Biochemist: The target is a DUF1579 domain-containing protein from the Terrabacteria group.

Its sequence is: MDQPTAEEALRRLEPLVGEWSLEASGPDGLPWPGNARATIEWHDSGAHLIERSTVDMPESPGGDGGDTAPPSSGNAISIMGCDAANDTYVRLHSDERGICRVYQMSIDEREWKLWREGEPFPQRFTATISEDGNTITGHWVHKTPDGQWETDIREVFRRVT

The starting nanobody is: QLQLVESGGGLVQPGGSLRLSCAASGFYFEDFSMAWVRQPHGKGLEYIATINLFGTITWYSDSVKGRFTISRDNAKNTLYLQMNSLKPEDTAMYYCAKTYDSEYFYFIIFYKGQGTQVTVSS

A model of the two together, with the target as the first chain:
């Protein structure tokens, strides 16, 4: 079975390229407050994607919940690339919390998946890319103490441009 | 089982100091940003301070900046708030809070403890 070329493998990342606005919600299904934006673009080398993202939290959900909120963050960055020999993809995510995590990834025209296995904090993300490529709808699951996987974060990416 | 237990509150005169502690258990404390929030009687929650995983980046609301210091000891699973130059308007229930693990919305509070009362009165 022939391996894809590096160019063929990298081209599968193209559905993620763009500027995205983001909404999220927790288990109650209500949208979280704030505005999030992600820009995903090719590095100048063409060898990987660079994502930069921010979140702005201007108000509490109640509309009258006080005048202050933590400042927005502009410090998150992700890098996505491929291992063409294994037909696999990797996402590194880093942000101001001090997190630096590496996820395994898969991507095609319709699906985008991320996962990291093993203790202490296994995570899985599954998303569907809309037919026109302008909406990505997904969710994260985490493992409960009872060993069950439960959805805890839902995310919708909408292309801005 | 996830727990956040605040302590160190009490009655203090204006200009006084208190140190709050929050003992955390049931999760990997070092993997989460933490916060102190407060609720004055009959009012909503107000963020007062946040701290990143390593204690190297902090945020303070303008109402407490210069007077309060947030810190953490990851070896002891403990979050702290040193409160100096206390004022009557600092009177509130103070809560230790754990955030969600989201790549984008990581300041959203997931869980807060039972709280500890701080009362500043002459």

Structural biologist: All the structures and binding outcomes we discuss are computed predictions, with no measurements behind them.

Biochemist: Numbering sequentially along each chain, what does Y106K do in the nanobody?

Structural biologist: Y106K is predicted to be damaging. Binder Tyr106 lies against the target's Ser73, Asp95, Glu96 and Arg97, and hydrogen bonds to Glu96. The lysine variant cannot be placed reliably on the target, so there are no new contacts to explain the loss. The starting design remains the current lead.

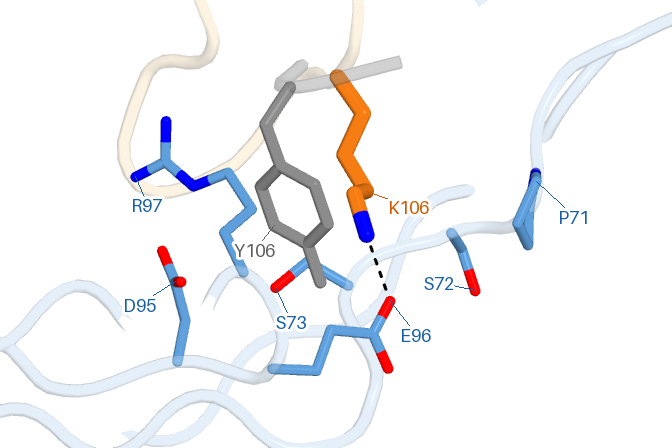
Y106K, with the old side chain gray, the new one orange, and target residues including Ser73, Asp95, Glu96 and Arg97 blue. Throughout, dashed lines are the polar contacts of just the one model drawn; the text follows the consensus of the predictions, so the two can differ.

Biochemist: What about S102I?

Structural biologist: S102I is predicted to destabilize the complex, and it is dropped. Binder Ser102 hydrogen bonds through its backbone to target Arg97. Isoleucine could in principle do the same, so its larger, branched side chain may be the difficulty, but the variant's model is too uncertain to tell.

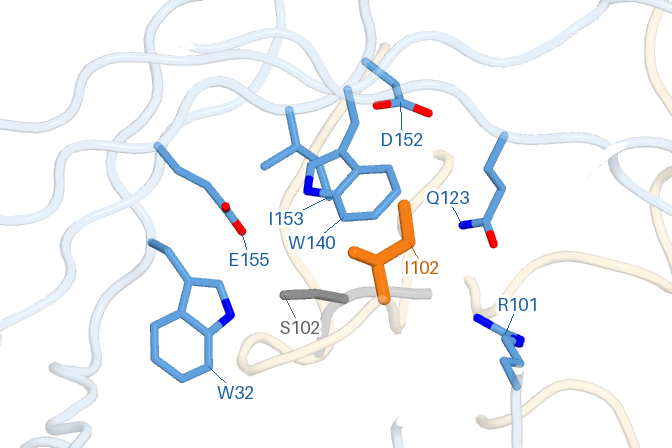
S102I with target Trp32, Gln123, Trp140 and Glu155.

Biochemist: How does D31F fare?

Structural biologist: D31F is a large predicted gain. Binder Asp31 only grazes the target's Arg101 and Pro120, whereas phenylalanine settles against Pro120 and Phe121. Nearby, binder Tyr28 also reaches target Thr144. An aromatic ring probably suits this nonpolar patch much better than a carboxylate, which is costly to take out of water. This variant becomes the current lead.

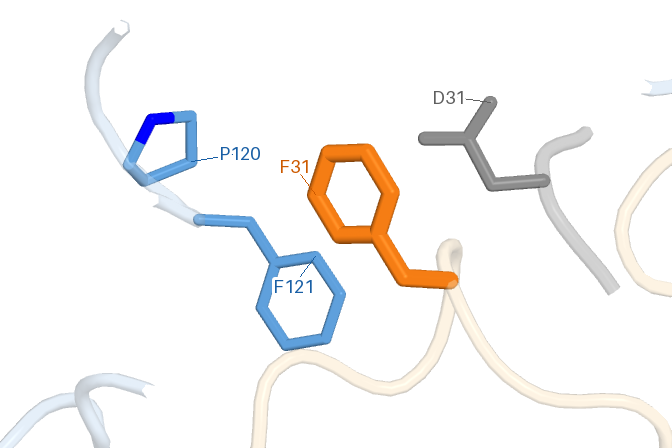
D31F beside target Pro120 and Phe121.

Biochemist: And removing a hydroxyl with Y104F?

Structural biologist: Y104F is predicted to be tolerated, with no clear benefit. Binder Tyr104 touches the target's Leu22, Glu51, Ser53 and Phe157, and hydrogen bonds to Glu51 and Arg91. Phenylalanine gives up those bonds and rests on Leu22, Ser53 and Val55. Binder Glu103 also loses its salt bridge to target Arg91. These polar links may do little more than repay the cost of shedding water. Tyr104 stays.

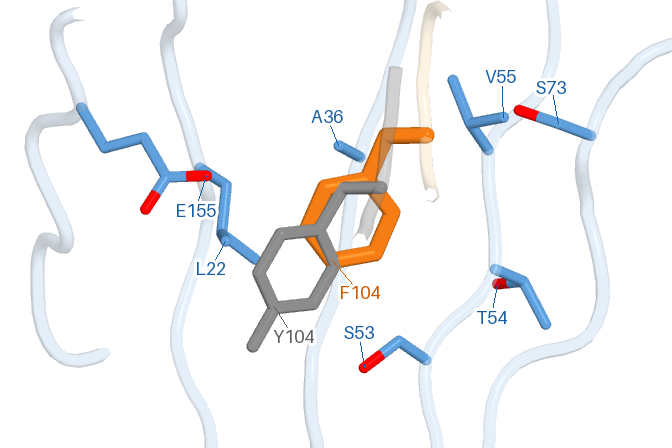
Y104F among target Leu22, Ser53, Val55 and Glu155.

Biochemist: What happens with Y28V?

Structural biologist: Y28V is predicted to be harmful. In the current lead, Tyr28 spans the target's Pro120, Phe121, Lys143, Thr144 and Pro145. Valine keeps only Phe121 and Pro145, and binder Leu53 loses touch with target Arg97. I infer that valine is too short to cover this surface, and that new contacts elsewhere with target Pro61 do not compensate. Tyr28 is retained.

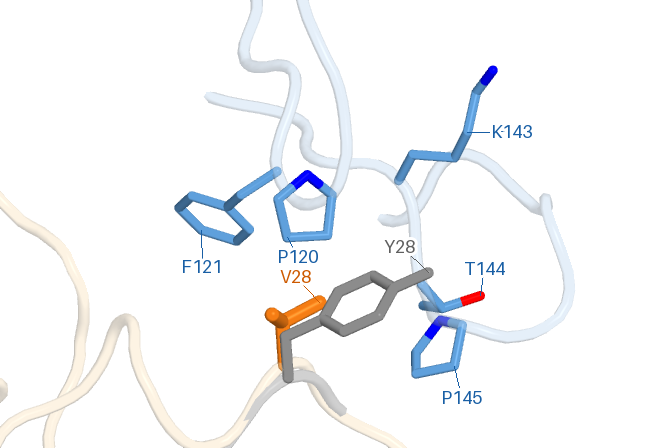
Y28V with target Pro120, Phe121 and Lys143 through Pro145.

Biochemist: What does F105I do?

Structural biologist: F105I is predicted to be harmless, but it is not carried forward. Binder Phe105 occupies a largely nonpolar site that includes the target's Leu22, Ala24, Trp32, Ala36 and Ile153. Isoleucine holds on to just Trp32 and Ile153. The shrunken footprint doesn't explain the even result, though a sizeable hydrophobic side chain may be enough here.

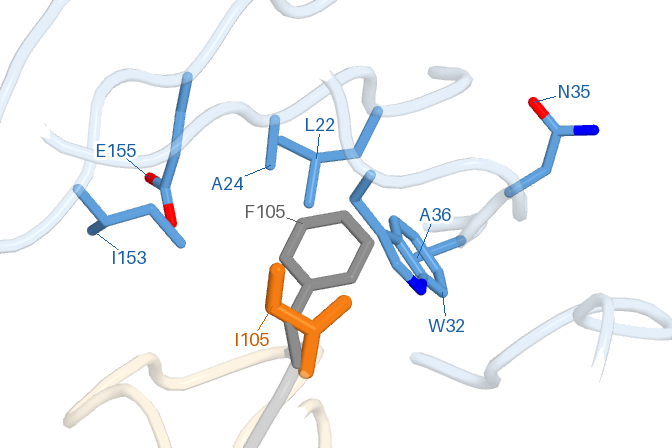
F105I near target Leu22, Ala24, Trp32 and Ile153.

Biochemist: And F105Y, at the same position?

Structural biologist: F105Y is predicted to stabilize the complex. Like phenylalanine, tyrosine contacts the target's Leu22, Ala24, Trp32 and Ala36, but it also meets Val55 and hydrogen bonds to the Leu22 backbone. Keeping the ring while adding a polar anchor plausibly helps, even though hydrogen bonds from binder Ser102 to target Glu155 and from binder Tyr104 to target Arg91 disappear. The current lead is now D31F/F105Y.

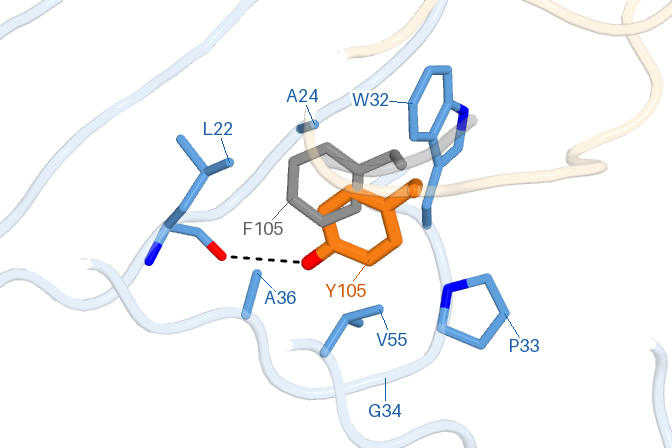
F105Y amid target Leu22, Ala24, Trp32, Ala36 and Val55.

Biochemist: How about L53P?

Structural biologist: L53P is predicted to be advantageous. Binder Leu53 leans on the target's Arg97 and Ile99, which proline hardly reaches, so local contacts don't explain it. Farther away, the backbone of binder Leu45 gains hydrogen bonds to target Asp67 and Thr68, while binder Thr50 and Trp59 let go of target Pro70. That target loop may sit differently against the nanobody framework, but the cause of the gain is uncertain. The mutation joins the current lead.

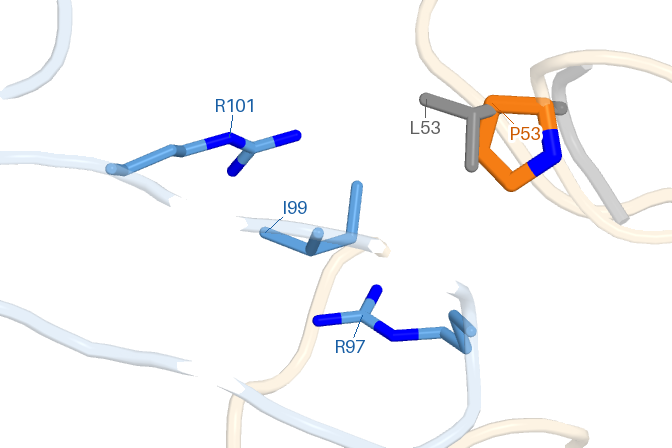
L53P next to target Arg97, Ile99 and Arg101.

Biochemist: What if that proline becomes glutamine, P53Q?

Structural biologist: P53Q is predicted to be neutral. Proline skims the target's Arg97 and Ile99, and glutamine is similarly peripheral beside Ile99 and Arg101. Binder Asp101 loses its salt bridge to target Arg97 without an evident net cost. Proline's rigid ring therefore seems unnecessary, although Pro53 stays.

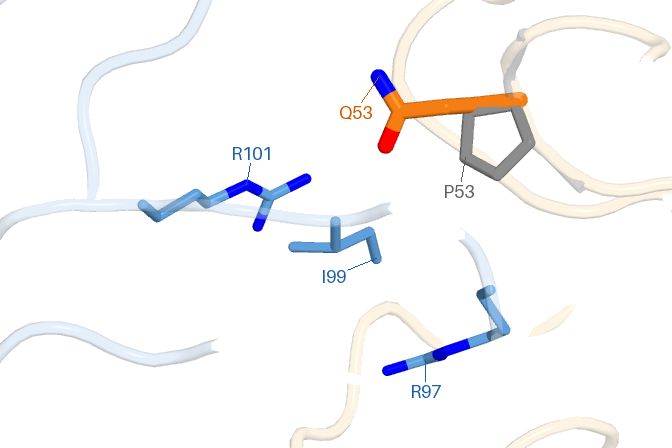
P53Q alongside target Arg97, Ile99 and Arg101.

Biochemist: What is the prediction for F27Y?

Structural biologist: F27Y brings neither a predicted gain nor a loss. Either ring only brushes target Pro145, and the added hydroxyl finds no bonding partner on the target, as one might expect at the rim of an interface. The current lead keeps Phe27.

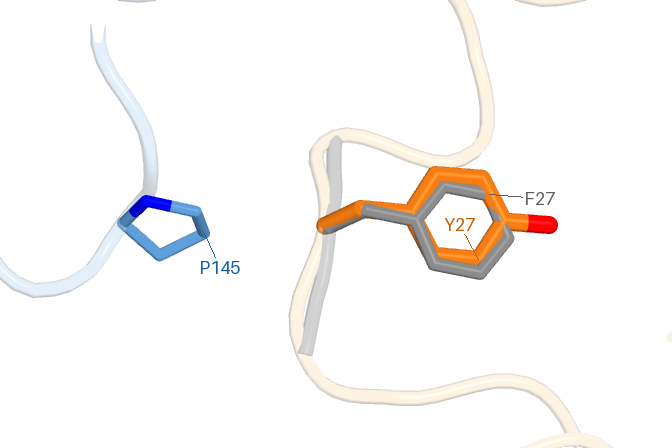
F27Y near target Pro145.

Biochemist: How does Y105A compare?

Structural biologist: Y105A is predicted to be severely damaging. In the current lead, Tyr105 nestles among the target's Ala24, Trp32, Ala36, Val55 and Met57, with its hydrogen bond now modelled to the backbone of Pro33. Alanine touches only Trp32. Its methyl group presumably leaves much of this hydrophobic site unfilled, and the mutation is rejected.

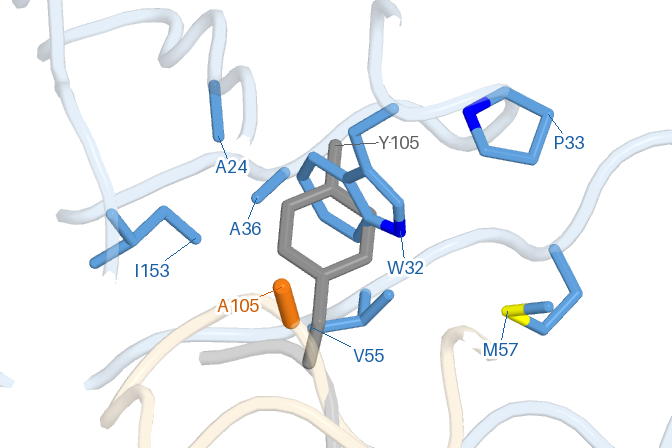
Y105A with target Ala24, Trp32, Pro33, Val55 and Met57.

Biochemist: What comes of F32L?

Structural biologist: F32L is predicted to be tolerated. Leucine meets target Phe121 just as binder Phe32 does, suggesting that a nonpolar side chain serves here without being aromatic. Binder Leu45 loses its hydrogen bonds to target Asp67 and Thr68, which cautions against giving those bonds much credit for the L53P result. The current lead is unchanged.

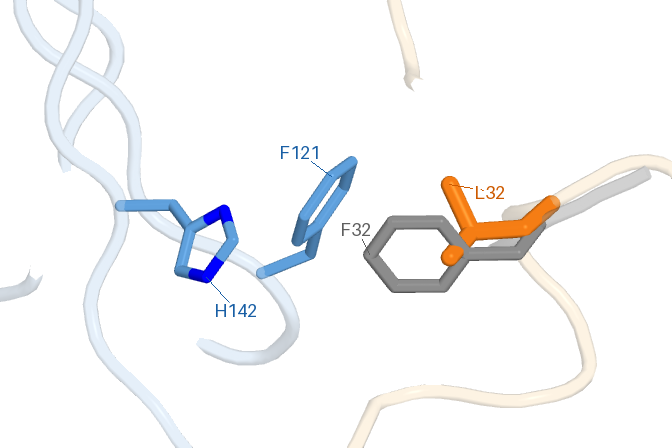
F32L beside target Phe121 and His142.

Biochemist: And introducing a charge with I57K?

Structural biologist: I57K is predicted to be harmless, with no advantage. Binder Ile57 sits at the fringe of the target's Glu96, Arg97 and Gly98. Lysine makes only glancing contact with Glu96 and forms no salt bridge, so its charge probably stays in water. Ile57 is kept.

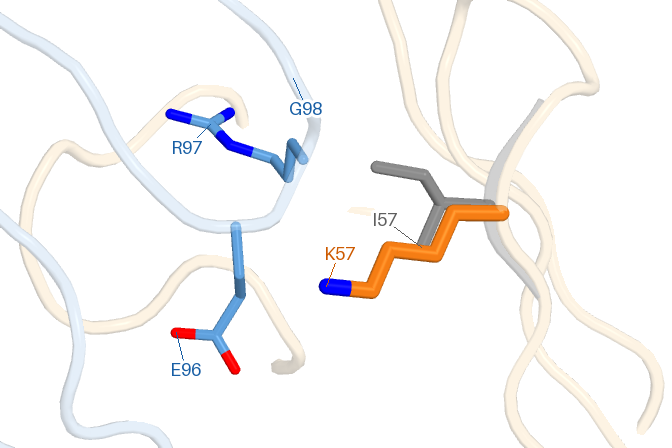
I57K by target Glu96, Arg97 and Gly98.

Biochemist: What about Y105N?

Structural biologist: Y105N is a large predicted loss. Asparagine retains target Trp32 but gives up tyrosine's contacts with Ala24, Ala36, Val55 and Met57, along with the bond to the Pro33 backbone. Isoleucine is similar in size and roughly matches phenylalanine in the earlier comparison, so the site seems to need hydrophobic bulk first, with hydrogen bonding as a bonus. Tyr105 remains.

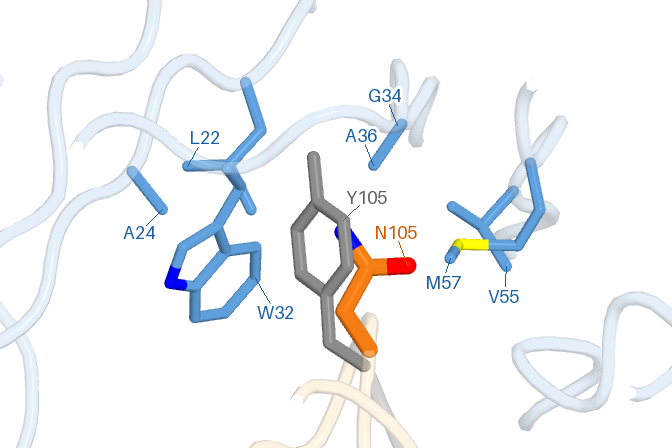
Y105N among target Ala24, Trp32, Ala36, Val55 and Met57.

Biochemist: How does I108M turn out?

Structural biologist: I108M is predicted to leave the complex about as stable as before. Binder Ile108 rests on the target's Trp32 and Pro33, and methionine keeps both while extending to Met57. The extra reach may be offset by the cost of ordering a more flexible side chain. The mutation is not adopted.

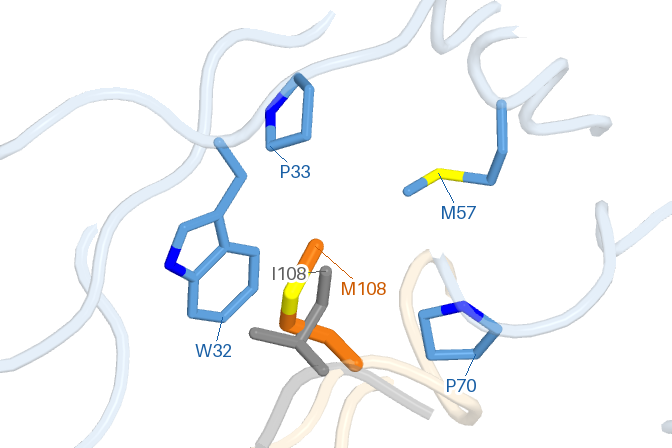
I108M with target Trp32, Pro33, Met57 and Pro70.

Biochemist: And Y106P?

Structural biologist: Y106P is predicted to be tolerated. In the current lead, Tyr106 contacts the target's Ser73, Asp95 and Arg97, and forms hydrogen bonds with Ser73 and the Gly74 backbone. Proline simply sits against Gly74, while binder Tyr104 regains its bond to target Arg91, perhaps in compensation. The aromatic ring appears dispensable, so lysine's problem may be its charge near target Arg97, though that variant has a different background. Tyr106 stays.

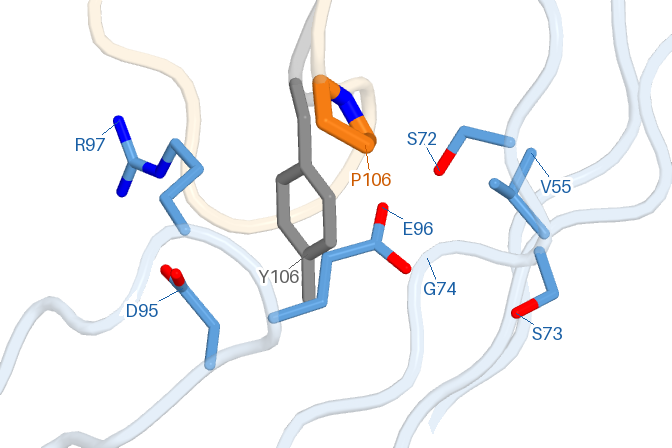
Y106P near target Ser73, Gly74, Asp95 and Arg97.

Biochemist: Which design ranks highest overall?

Structural biologist: It is D31F/L53P/F105Y, a large predicted gain over the start, with a confidently modelled interface.

Its sequence is: QLQLVESGGGLVQPGGSLRLSCAASGFYFEFFSMAWVRQPHGKGLEYIATINPFGTITWYSDSVKGRFTISRDNAKNTLYLQMNSLKPEDTAMYYCAKTYDSEYYYFIIFYKGQGTQVTVSS

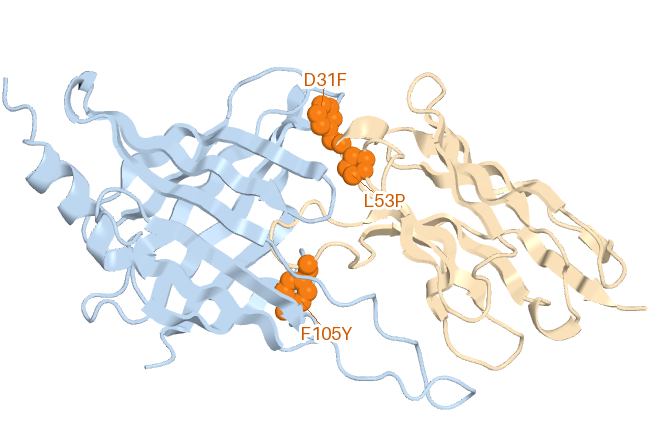
The whole final complex, with the target pale blue, the binder pale orange and the side chains that differ from the start as orange spheres.

Biochemist: So what does this target want from a binder?

Structural biologist: The predictions favor covering two nonpolar areas. One, around target Pro120 and Phe121, suits aromatic rings at binder positions 28 and 31, with phenylalanine or leucine at 32. The other, around target Ala24, Trp32 and Ala36, calls for hydrophobic bulk at binder position 105, preferably tyrosine, which can also bond to the target backbone.

Beside it, binder position 104 accepts tyrosine or phenylalanine, and 108 isoleucine or methionine. Binder Asp101 forms modelled salt bridges with target Arg97 and Arg101, as binder Glu103 does with Arg91, although no variant tests those acids directly. At binder position 53, proline or glutamine looks preferable to leucine, while the mutations at peripheral 27 and 57 matter little.

Above all, the predictions argue against alanine or asparagine at 105 and aspartate at 31. They also disfavor shortening 28 to valine, enlarging 102 to isoleucine and placing lysine at 106.